Scientist: The target is a bacterial HD-GYP domain-containing protein: MLKDIQFPWPIARTMLQHHERMDGSGYPAGLSKEAILLEARIMAVADVVEAIASHRPYRAAIGLDGALEEVSRNSGILYDADVADACIRLFYEKGFKLE

The starting binder is: SSPASKAAAAELAALSPEDRKKMLKTHRAFGKFLDKLHKKAKKKGASKKDMHFIYRMRMIHEMADIEPKFQIPFLNIVKRNIGRLMRLLYKVNQ

Folding the sequences together gives this model.
């Protein structure tokens, strides 16, 4: 029997609703600015890795190594150091796949 | 550690034990959801654009598994992309 995928509304509802109020009303402007910056920095690293690794689809493992070298070399310069560390560890420790 | 990264760590540390528990359950639920979404989208022959989006979301989720201070940022990223996630979910459930 084919099953539809369900968004995890029952578990997520409180956290998403809480964030929505805080995004519009609850956080100090400085804290909200830092949260937005970190979100952007996390997305930037994910975008770079995906873009570089996708450049050579028939050699995905070689492309990934190049992407991780780019992230590592520019850690603390172009990329947030903690985000770069988590990204590098994702592939070396958890074996995350680009497929 | 950057000011943004320190602020994220402080925000996580400030959660009550109850809120921390709810967030961890939510984080795990999103992991399962993204895995199912990836598998079904791949089977359905989803576009490269859609597959790349799912891949980036899974990457960010797994980074937050490694570094817990990214768990709140992950939920914020989900919120910002909720419309795109729901449209993709609708497509793969067809």
């Amino acid at each position: 029997m084919l099953k539809d995928i369900q968004f995890p509304w029952p578990i997520a509802r409180t956290m998403l609703q809480h964030h929505e109020r805080m995004d519009g009303s609850g956080y100090p402007a400085g804290l909200s600015k830092e949260a937005i910056l970190l979100e952007a920095r996390i997305m930037a690293v994910a975008d770079v890795v995906e873009a570089i690794a996708s450049h050579r689809p028939y050699r995905a493992a070689i492309g990934l190594d190049g992407a991780l070298e780019e992230v590592s070399r520019n850690s603390g310069i172009l990329y947030d150091a903690d985000v770069a560390d988590a990204c590098i560890r994702l592939f070396y420790e958890k074996g995350f796949k680009l497929e | 550690s950057s000011p943004a990264s320190k602020a994220a760590a402080a925000e996580l540390a400030a959660l009550s034990p109850e809120d921390r528990k709810k967030m961890l359950k939510t984080h795990r639920a999103f992991g399962k959801f993204l895995d199912k979404l990836h598998k079904k989208a791949k089977k359905k022959g989803a576009s490269k654009k859609d597959m790349h989006f799912i891949y980036r979301m899974r990457m960010i989720h797994e980074m937050a598994d490694i570094e817990p201070k990214f768990q709140i940022p992950f939920l914020n990223i989900v919120k910002r992309n909720i419309g795109r996630l729901m449209r993709l979910l609708y497509k793969v459930n067809q």

Colleague: All structures and binding effects here are computed predictions, not measurements.

Scientist: The first binder mutant carries Lys79Pro and Val92Lys. Lys79 rests against target His19 and Glu20, while Val92 grazes target Ile5. What happens?

Colleague: Predicted affinity is about the same, so the starting binder remains the running best. Neither new residue keeps a steady contact, and the binder shifts on the target. The old contacts appear dispensable.

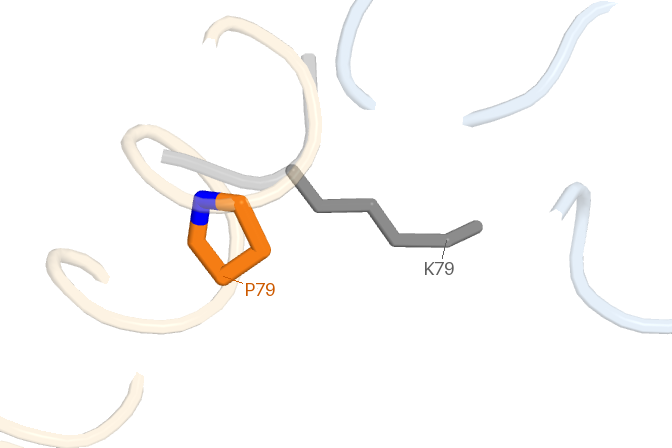
Lys79Pro, with the old binder overlaid on the new pose: old side chains are gray, new ones orange and target residues blue, though none is near enough to draw here. In every panel, a dashed line is a polar contact in that particular model; only those that persist from model to model count as bonds in the text.

Scientist: What about Ile60Phe with Lys69Tyr? Ile60 sits against target Ile42, Met43 and Ala46, and Lys69 forms a salt bridge with target Asp82.

Colleague: The pair is predicted to weaken binding greatly and is dropped. Phe60 keeps the same neighbours, while Tyr69 leaves Asp82 for target Leu38. Losing the charge pair is a plausible cause, though crowding by Phe60 cannot be excluded.

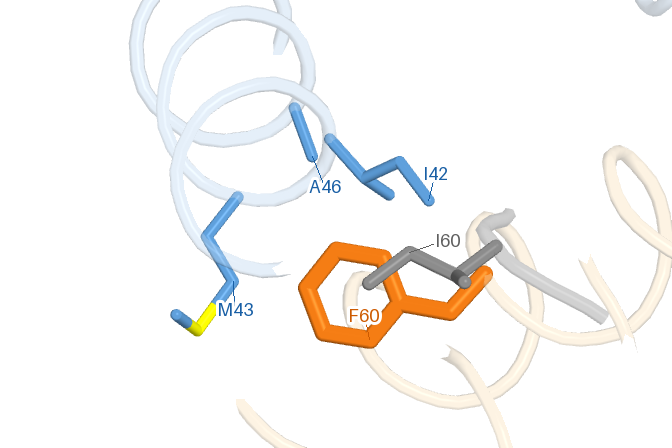
Ile60Phe beside target Ile42, Met43 and Ala46.

Scientist: And Ala29Tyr with Lys79Ile? Ala29 touches target Pro8, and Lys79 meets target His19 and Glu20.

Colleague: The predicted effect is neutral, so neither stays. Tyr29 finds no stable partner, and Ile79 moves to target Met15. That hydrophobic contact may offset those lost.

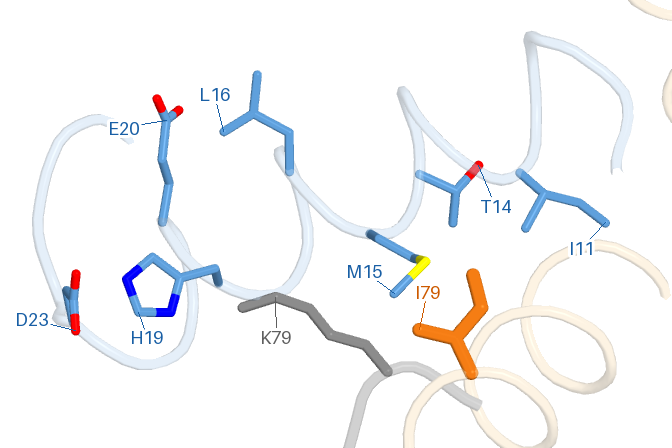
Lys79Ile with target Met15, Leu16, His19 and Glu20.

Scientist: Next come Tyr55Asp and Arg80Lys. Tyr55 lies against target Glu50, Phe96 and Leu98, and Arg80 pairs with target Glu39.

Colleague: Predicted binding hardly changes, and the running best stands. Asp55 retains only Leu98, suggesting the ring is not essential. Lys80, still positively charged, preserves the salt bridge.

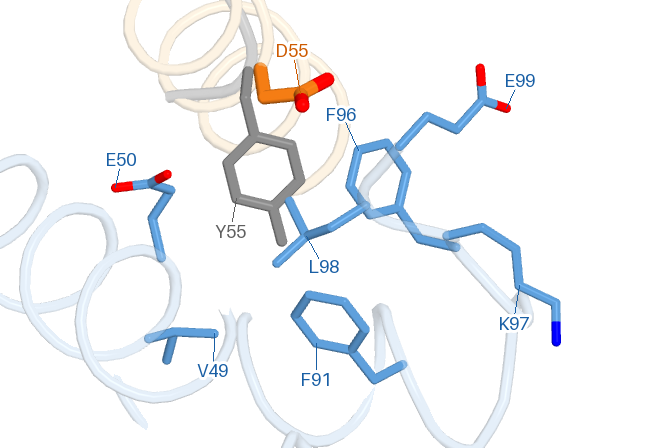
Tyr55Asp near target Glu50, Phe96, Leu98 and Glu99.

Scientist: How do Lys42Tyr and Asn76Tyr fare? The binder's Lys42 brushes target Glu99, while Asn76 hydrogen-bonds to target His19 and Glu39.

Colleague: They leave predicted affinity level and are set aside. Tyr42 has no lasting contact, and Tyr76 leans on target Leu16. Nonpolar packing perhaps compensates for the missing hydrogen bonds.

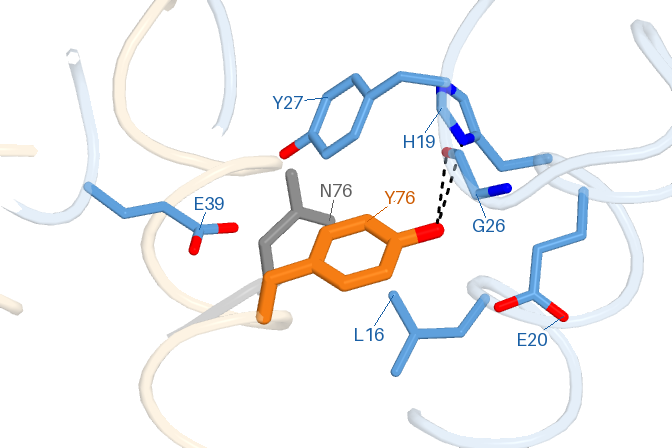
Asn76Tyr with target Leu16, His19 and Glu39.

Scientist: What of Ala29Val with Glu62Trp? Ala29 meets target Pro8. Glu62 touches target Leu90 and Phe96 and forms a salt bridge with target Lys94.

Colleague: There is little predicted change, so neither is kept. Val29 adds target Ile11, and Trp62 lies against all three of the glutamate's partners. Its broad ring may make up for the lost bridge.

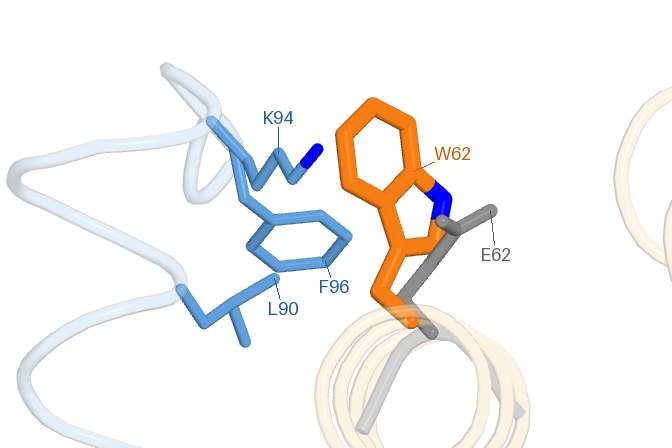
Glu62Trp beside target Leu90, Lys94 and Phe96.

Scientist: Another mutant replaces that glutamate through Glu62Gly and adds Met86Lys. Met86 rests on target Phe7 and Trp9.

Colleague: The predicted effect is positive, and both mutations enter the running best. Gly62 only grazes target Leu90, Lys86 keeps Trp9, and some contacts elsewhere disappear. The contacts do not explain the gain, and neither mutation can be credited alone.

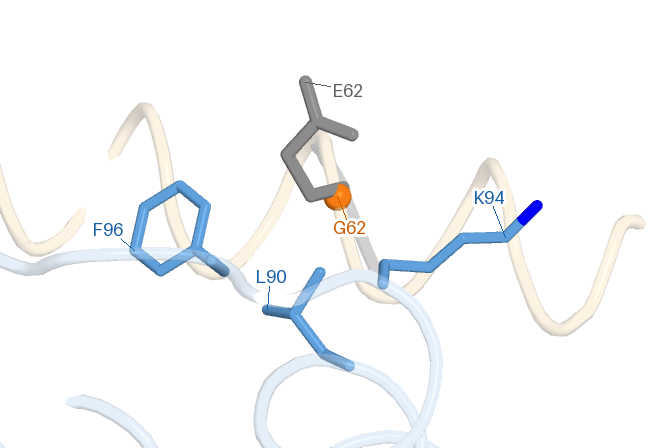
Glu62Gly with target Leu90, Lys94 and Phe96.

Scientist: On that background, what do Ile72Val and Lys79Glu do? Ile72 touches target His19, and Lys79 now lies against target Leu16.

Colleague: Predicted affinity holds steady, and neither is adopted. The shorter Val72 loses its contact, while Glu79 stays on Leu16. Charge at position 79 seems to matter little here.

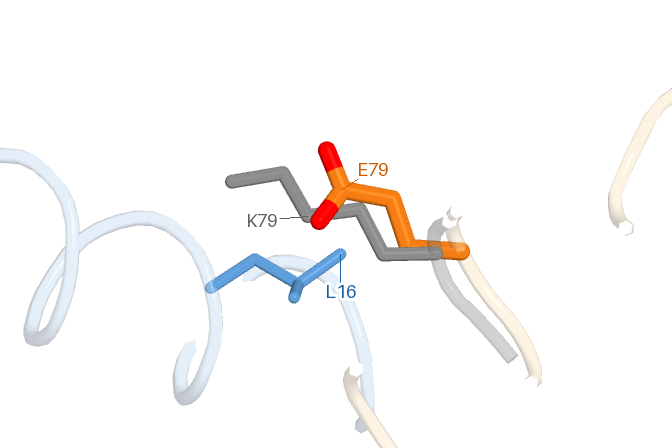
Lys79Glu next to target Leu16.

Scientist: And Phe30Trp with Ile77Val? Phe30 contacts target Phe7, Pro8 and Ala12, and Ile77 contacts target Glu39, Ile42 and Met43.

Colleague: This mutant is predicted to bind about as well as the running best, which stays. Trp30 retains only Phe7, and Val77 only Met43. These remaining hydrophobic contacts may suffice.

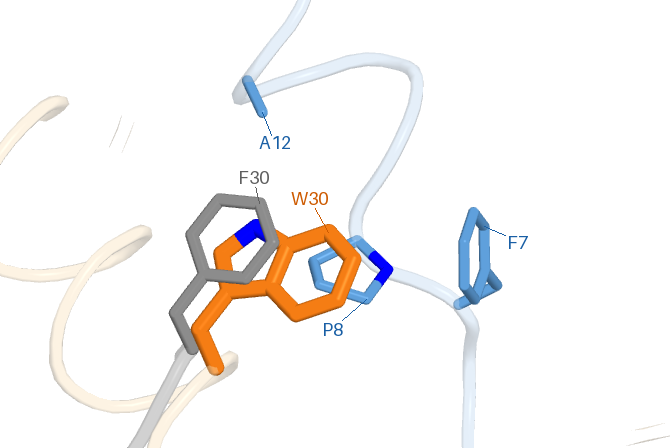
Phe30Trp with target Phe7, Pro8 and Ala12.

Scientist: Now Lys43Arg and Leu89Glu. The binder's Lys43 touches target Leu2, and its Leu89 sits against target Ile5 and Phe7.

Colleague: The predicted effect is negligible, so both are dropped. Arg43 has no steady partner. Glu89 meets target Met1 and Leu2 and hydrogen-bonds to the latter's backbone, suggesting that this end of the target can adapt.

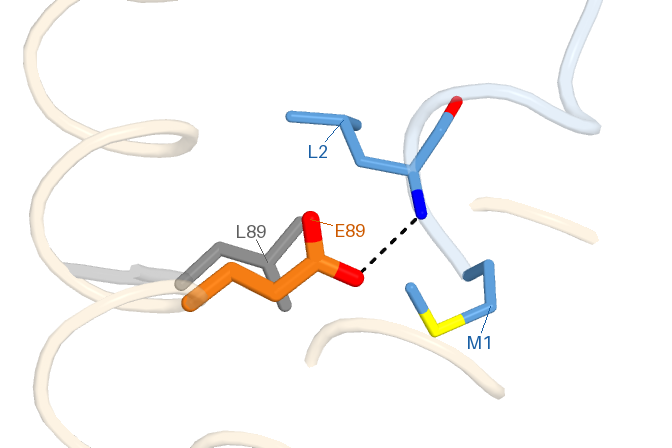
Leu89Glu near target Met1 and Leu2, with the old binder overlaid on the new pose.

Scientist: What about His52Ala with Ile60Tyr? His52 hydrogen-bonds to target Glu50, and Ile60 covers target Ile42, Met43 and Ala46.

Colleague: Predicted affinity is similar, and neither carries forward. The pose shifts, and Ala52 touches Glu50 without the hydrogen bond. Tyr60 keeps the hydrophobic neighbours and hydrogen-bonds to target Asp47. A ring can apparently fit here, which points toward Lys69Tyr as the cause of the earlier loss, without proving it.

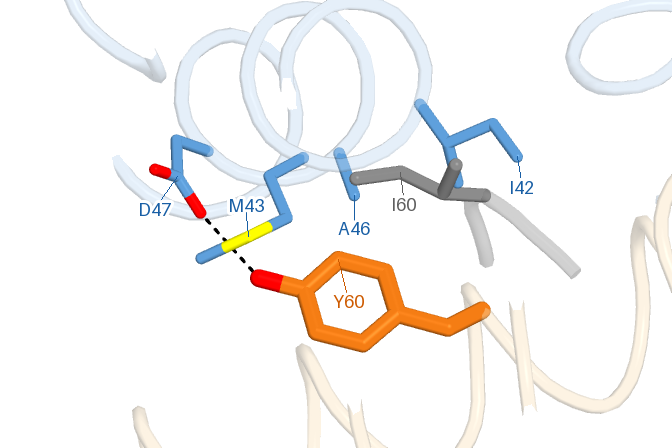
Ile60Tyr with target Ile42, Met43, Ala46 and Asp47.

Scientist: Then Ile72Thr and Leu89Val? Ile72 meets target His19, and Leu89 meets target Ile5 and Phe7.

Colleague: Binding is predicted to stay much the same, so the running best remains. Thr72 loses steady contact, and Val89 touches target Met1 instead. New contacts elsewhere may compensate.

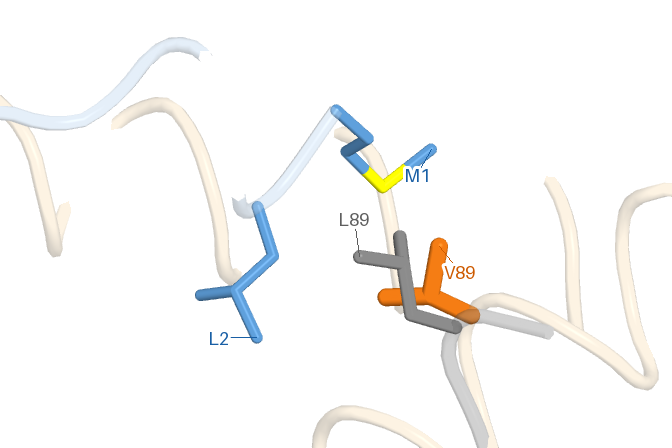
Leu89Val near target Met1 and Leu2, with the old binder superimposed on the new pose.

Scientist: How about Leu15Lys with Leu75Ile? Leu15, in a binder loop, skims target His18, while Leu75 just reaches target Met15 and Leu16.

Colleague: The predicted effect is neutral, and neither is retained. Lys15 makes no lasting contact, and Ile75 settles against target Met15. Such marginal positions probably have little to lose.

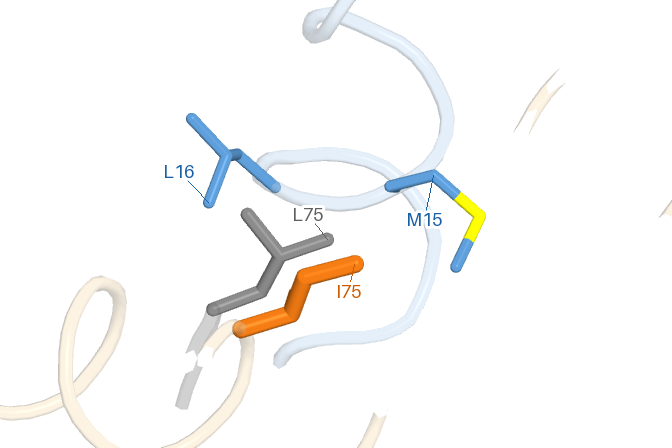
Leu75Ile beside target Met15 and Leu16.

Scientist: And Met63Gln with Glu67Ser? Met63 lies against target Ala86 and Cys87, and Glu67, in a loop, brushes that same alanine.

Colleague: Predicted affinity barely moves, so both are set aside. Each new residue keeps its predecessor's contacts, though the pose shifts and binder Arg80 loses its bridge to target Glu39. Glutamine's similar length may let it stand in for methionine.

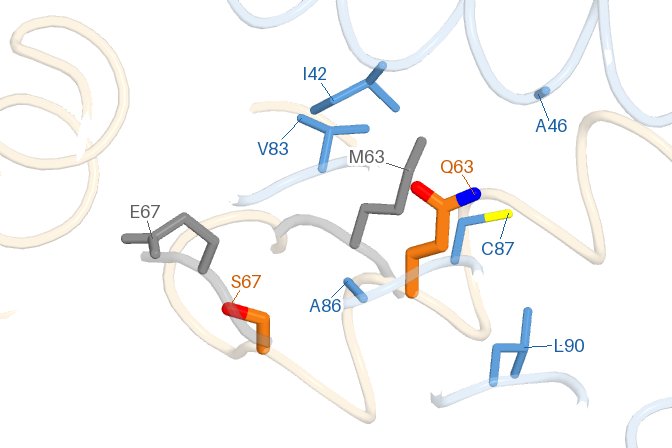
Met63Gln and Glu67Ser with target Val83, Ala86, Cys87 and Leu90.

Scientist: What follows from Ala8Gly and Lys36Arg? The binder's Ala8 grazes target Leu38, and Lys36 rests on target Ile5.

Colleague: Predicted binding is essentially unchanged, and neither stays. Both contacts persist, probably because arginine offers Ile5 a hydrocarbon stem much like lysine's and the alanine methyl contributes little.

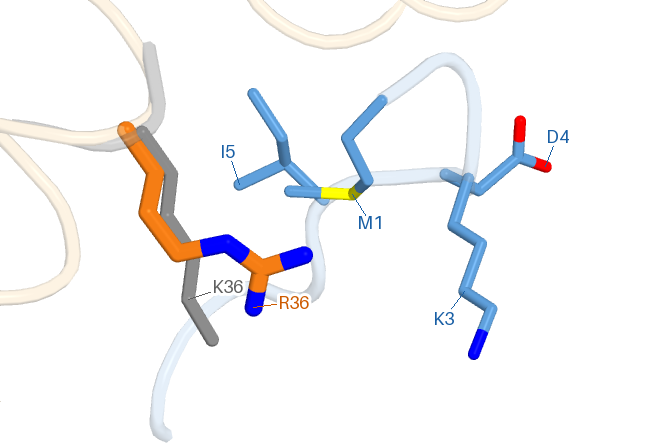
Lys36Arg near target Met1, Lys3, Asp4 and Ile5.

Scientist: Next are Ser2Arg and Thr26His. The binder's Ser2 hydrogen-bonds to target Asp80. Thr26 bonds to the backbone of target Ile11 and touches target Met15.

Colleague: Predicted affinity is comparable, leaving the running best in place. Arg2 has no steady contact, while His26 bonds to the backbone of target Gln6. The hydrogen bond at the binder's tip seems expendable.

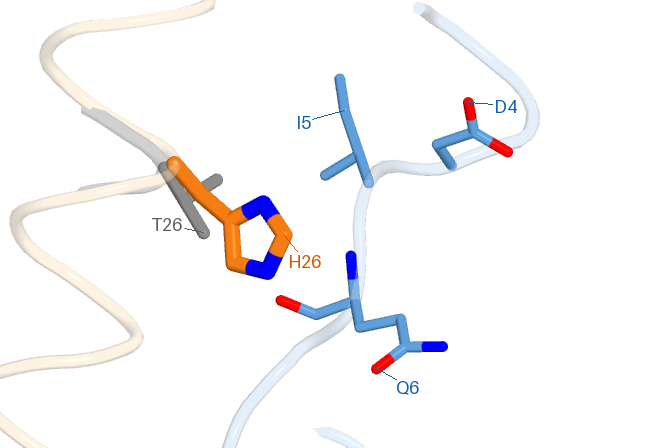
Thr26His with target Asp4, Ile5 and Gln6, the old binder overlaid on the new pose.

Scientist: What about His52Arg with Tyr55Arg? His52 hydrogen-bonds to target Glu50, and Tyr55, one helical turn along, now touches target Leu98.

Colleague: Predicted affinity is higher, making this the running best. Both arginines form salt bridges with Glu50, while binder Arg56 gives up its own. Arg55 also bridges to target Glu99 and keeps Leu98. Added positive charge likely suits this acidic patch, since mutants with alanine at 52 or aspartate at 55 bring no gain. Each arginine's share is unknown.

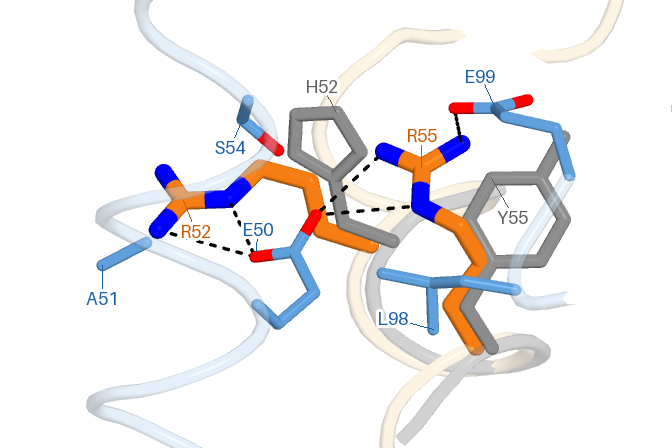
His52Arg and Tyr55Arg with target Glu50, Leu98 and Glu99.

Scientist: And Met63Tyr with Phe70Trp? Met63 touches target Ala86 and Cys87. Phe70 sits among target Leu38, Ile42, Asp82, Val83 and Ala86.

Colleague: The predicted effect is neutral, and neither is kept. Tyr63 additionally reaches target Val45, Ala46, Val83 and Leu90, hydrogen-bonding to the Ala46 backbone, while Trp70 loses Ala86. The pose shifts and some contacts elsewhere vanish, possibly cancelling the extra packing.

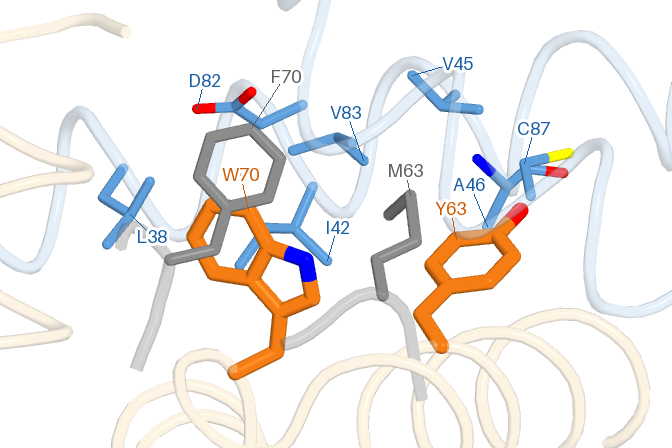
Met63Tyr and Phe70Trp among target Leu38, Ile42, Val45, Ala46, Asp82, Val83 and Cys87.

Scientist: Which design is best overall?

Colleague: The predictions favor the binder carrying His52Arg, Tyr55Arg, Glu62Gly and Met86Lys: SSPASKAAAAELAALSPEDRKKMLKTHRAFGKFLDKLHKKAKKKGASKKDMRFIRRMRMIHGMADIEPKFQIPFLNIVKRNIGRLKRLLYKVNQ

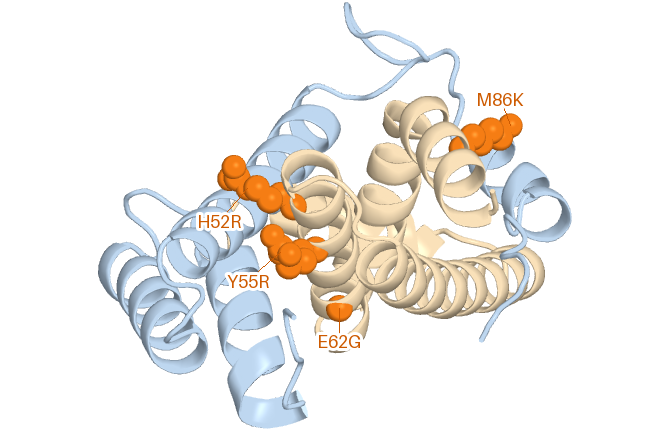
The final complex, with the target pale blue, the binder pale orange and side chains that differ from the start as orange spheres.

Scientist: So what does this target want from a binder?

Colleague: The predictions favor a hydrophobic core flanked by positive charges. Binder Met59, Ile60, Met63 and Phe70 cover the target helices around Ile42, Ala46, Val83 and Ala86, while binder Phe30, Phe33 and Ile82 gather around target Phe7. Nonpolar side chains suit these surfaces, but mutants with larger rings at 30, 60, 63 or 70 show no predicted advantage.

Around that core, the models favor binder arginines at 52 and 55 facing target Glu50 and Glu99, with Arg56 pairing with target Asp47 and Lys69 with target Asp82. Binder Gly62 and Lys86 are favored together for unclear reasons, while positions 72, 79 and 89 appear tolerant. The main thing to avoid is giving up the Lys69 salt bridge while enlarging position 60, a combination predicted to weaken binding greatly.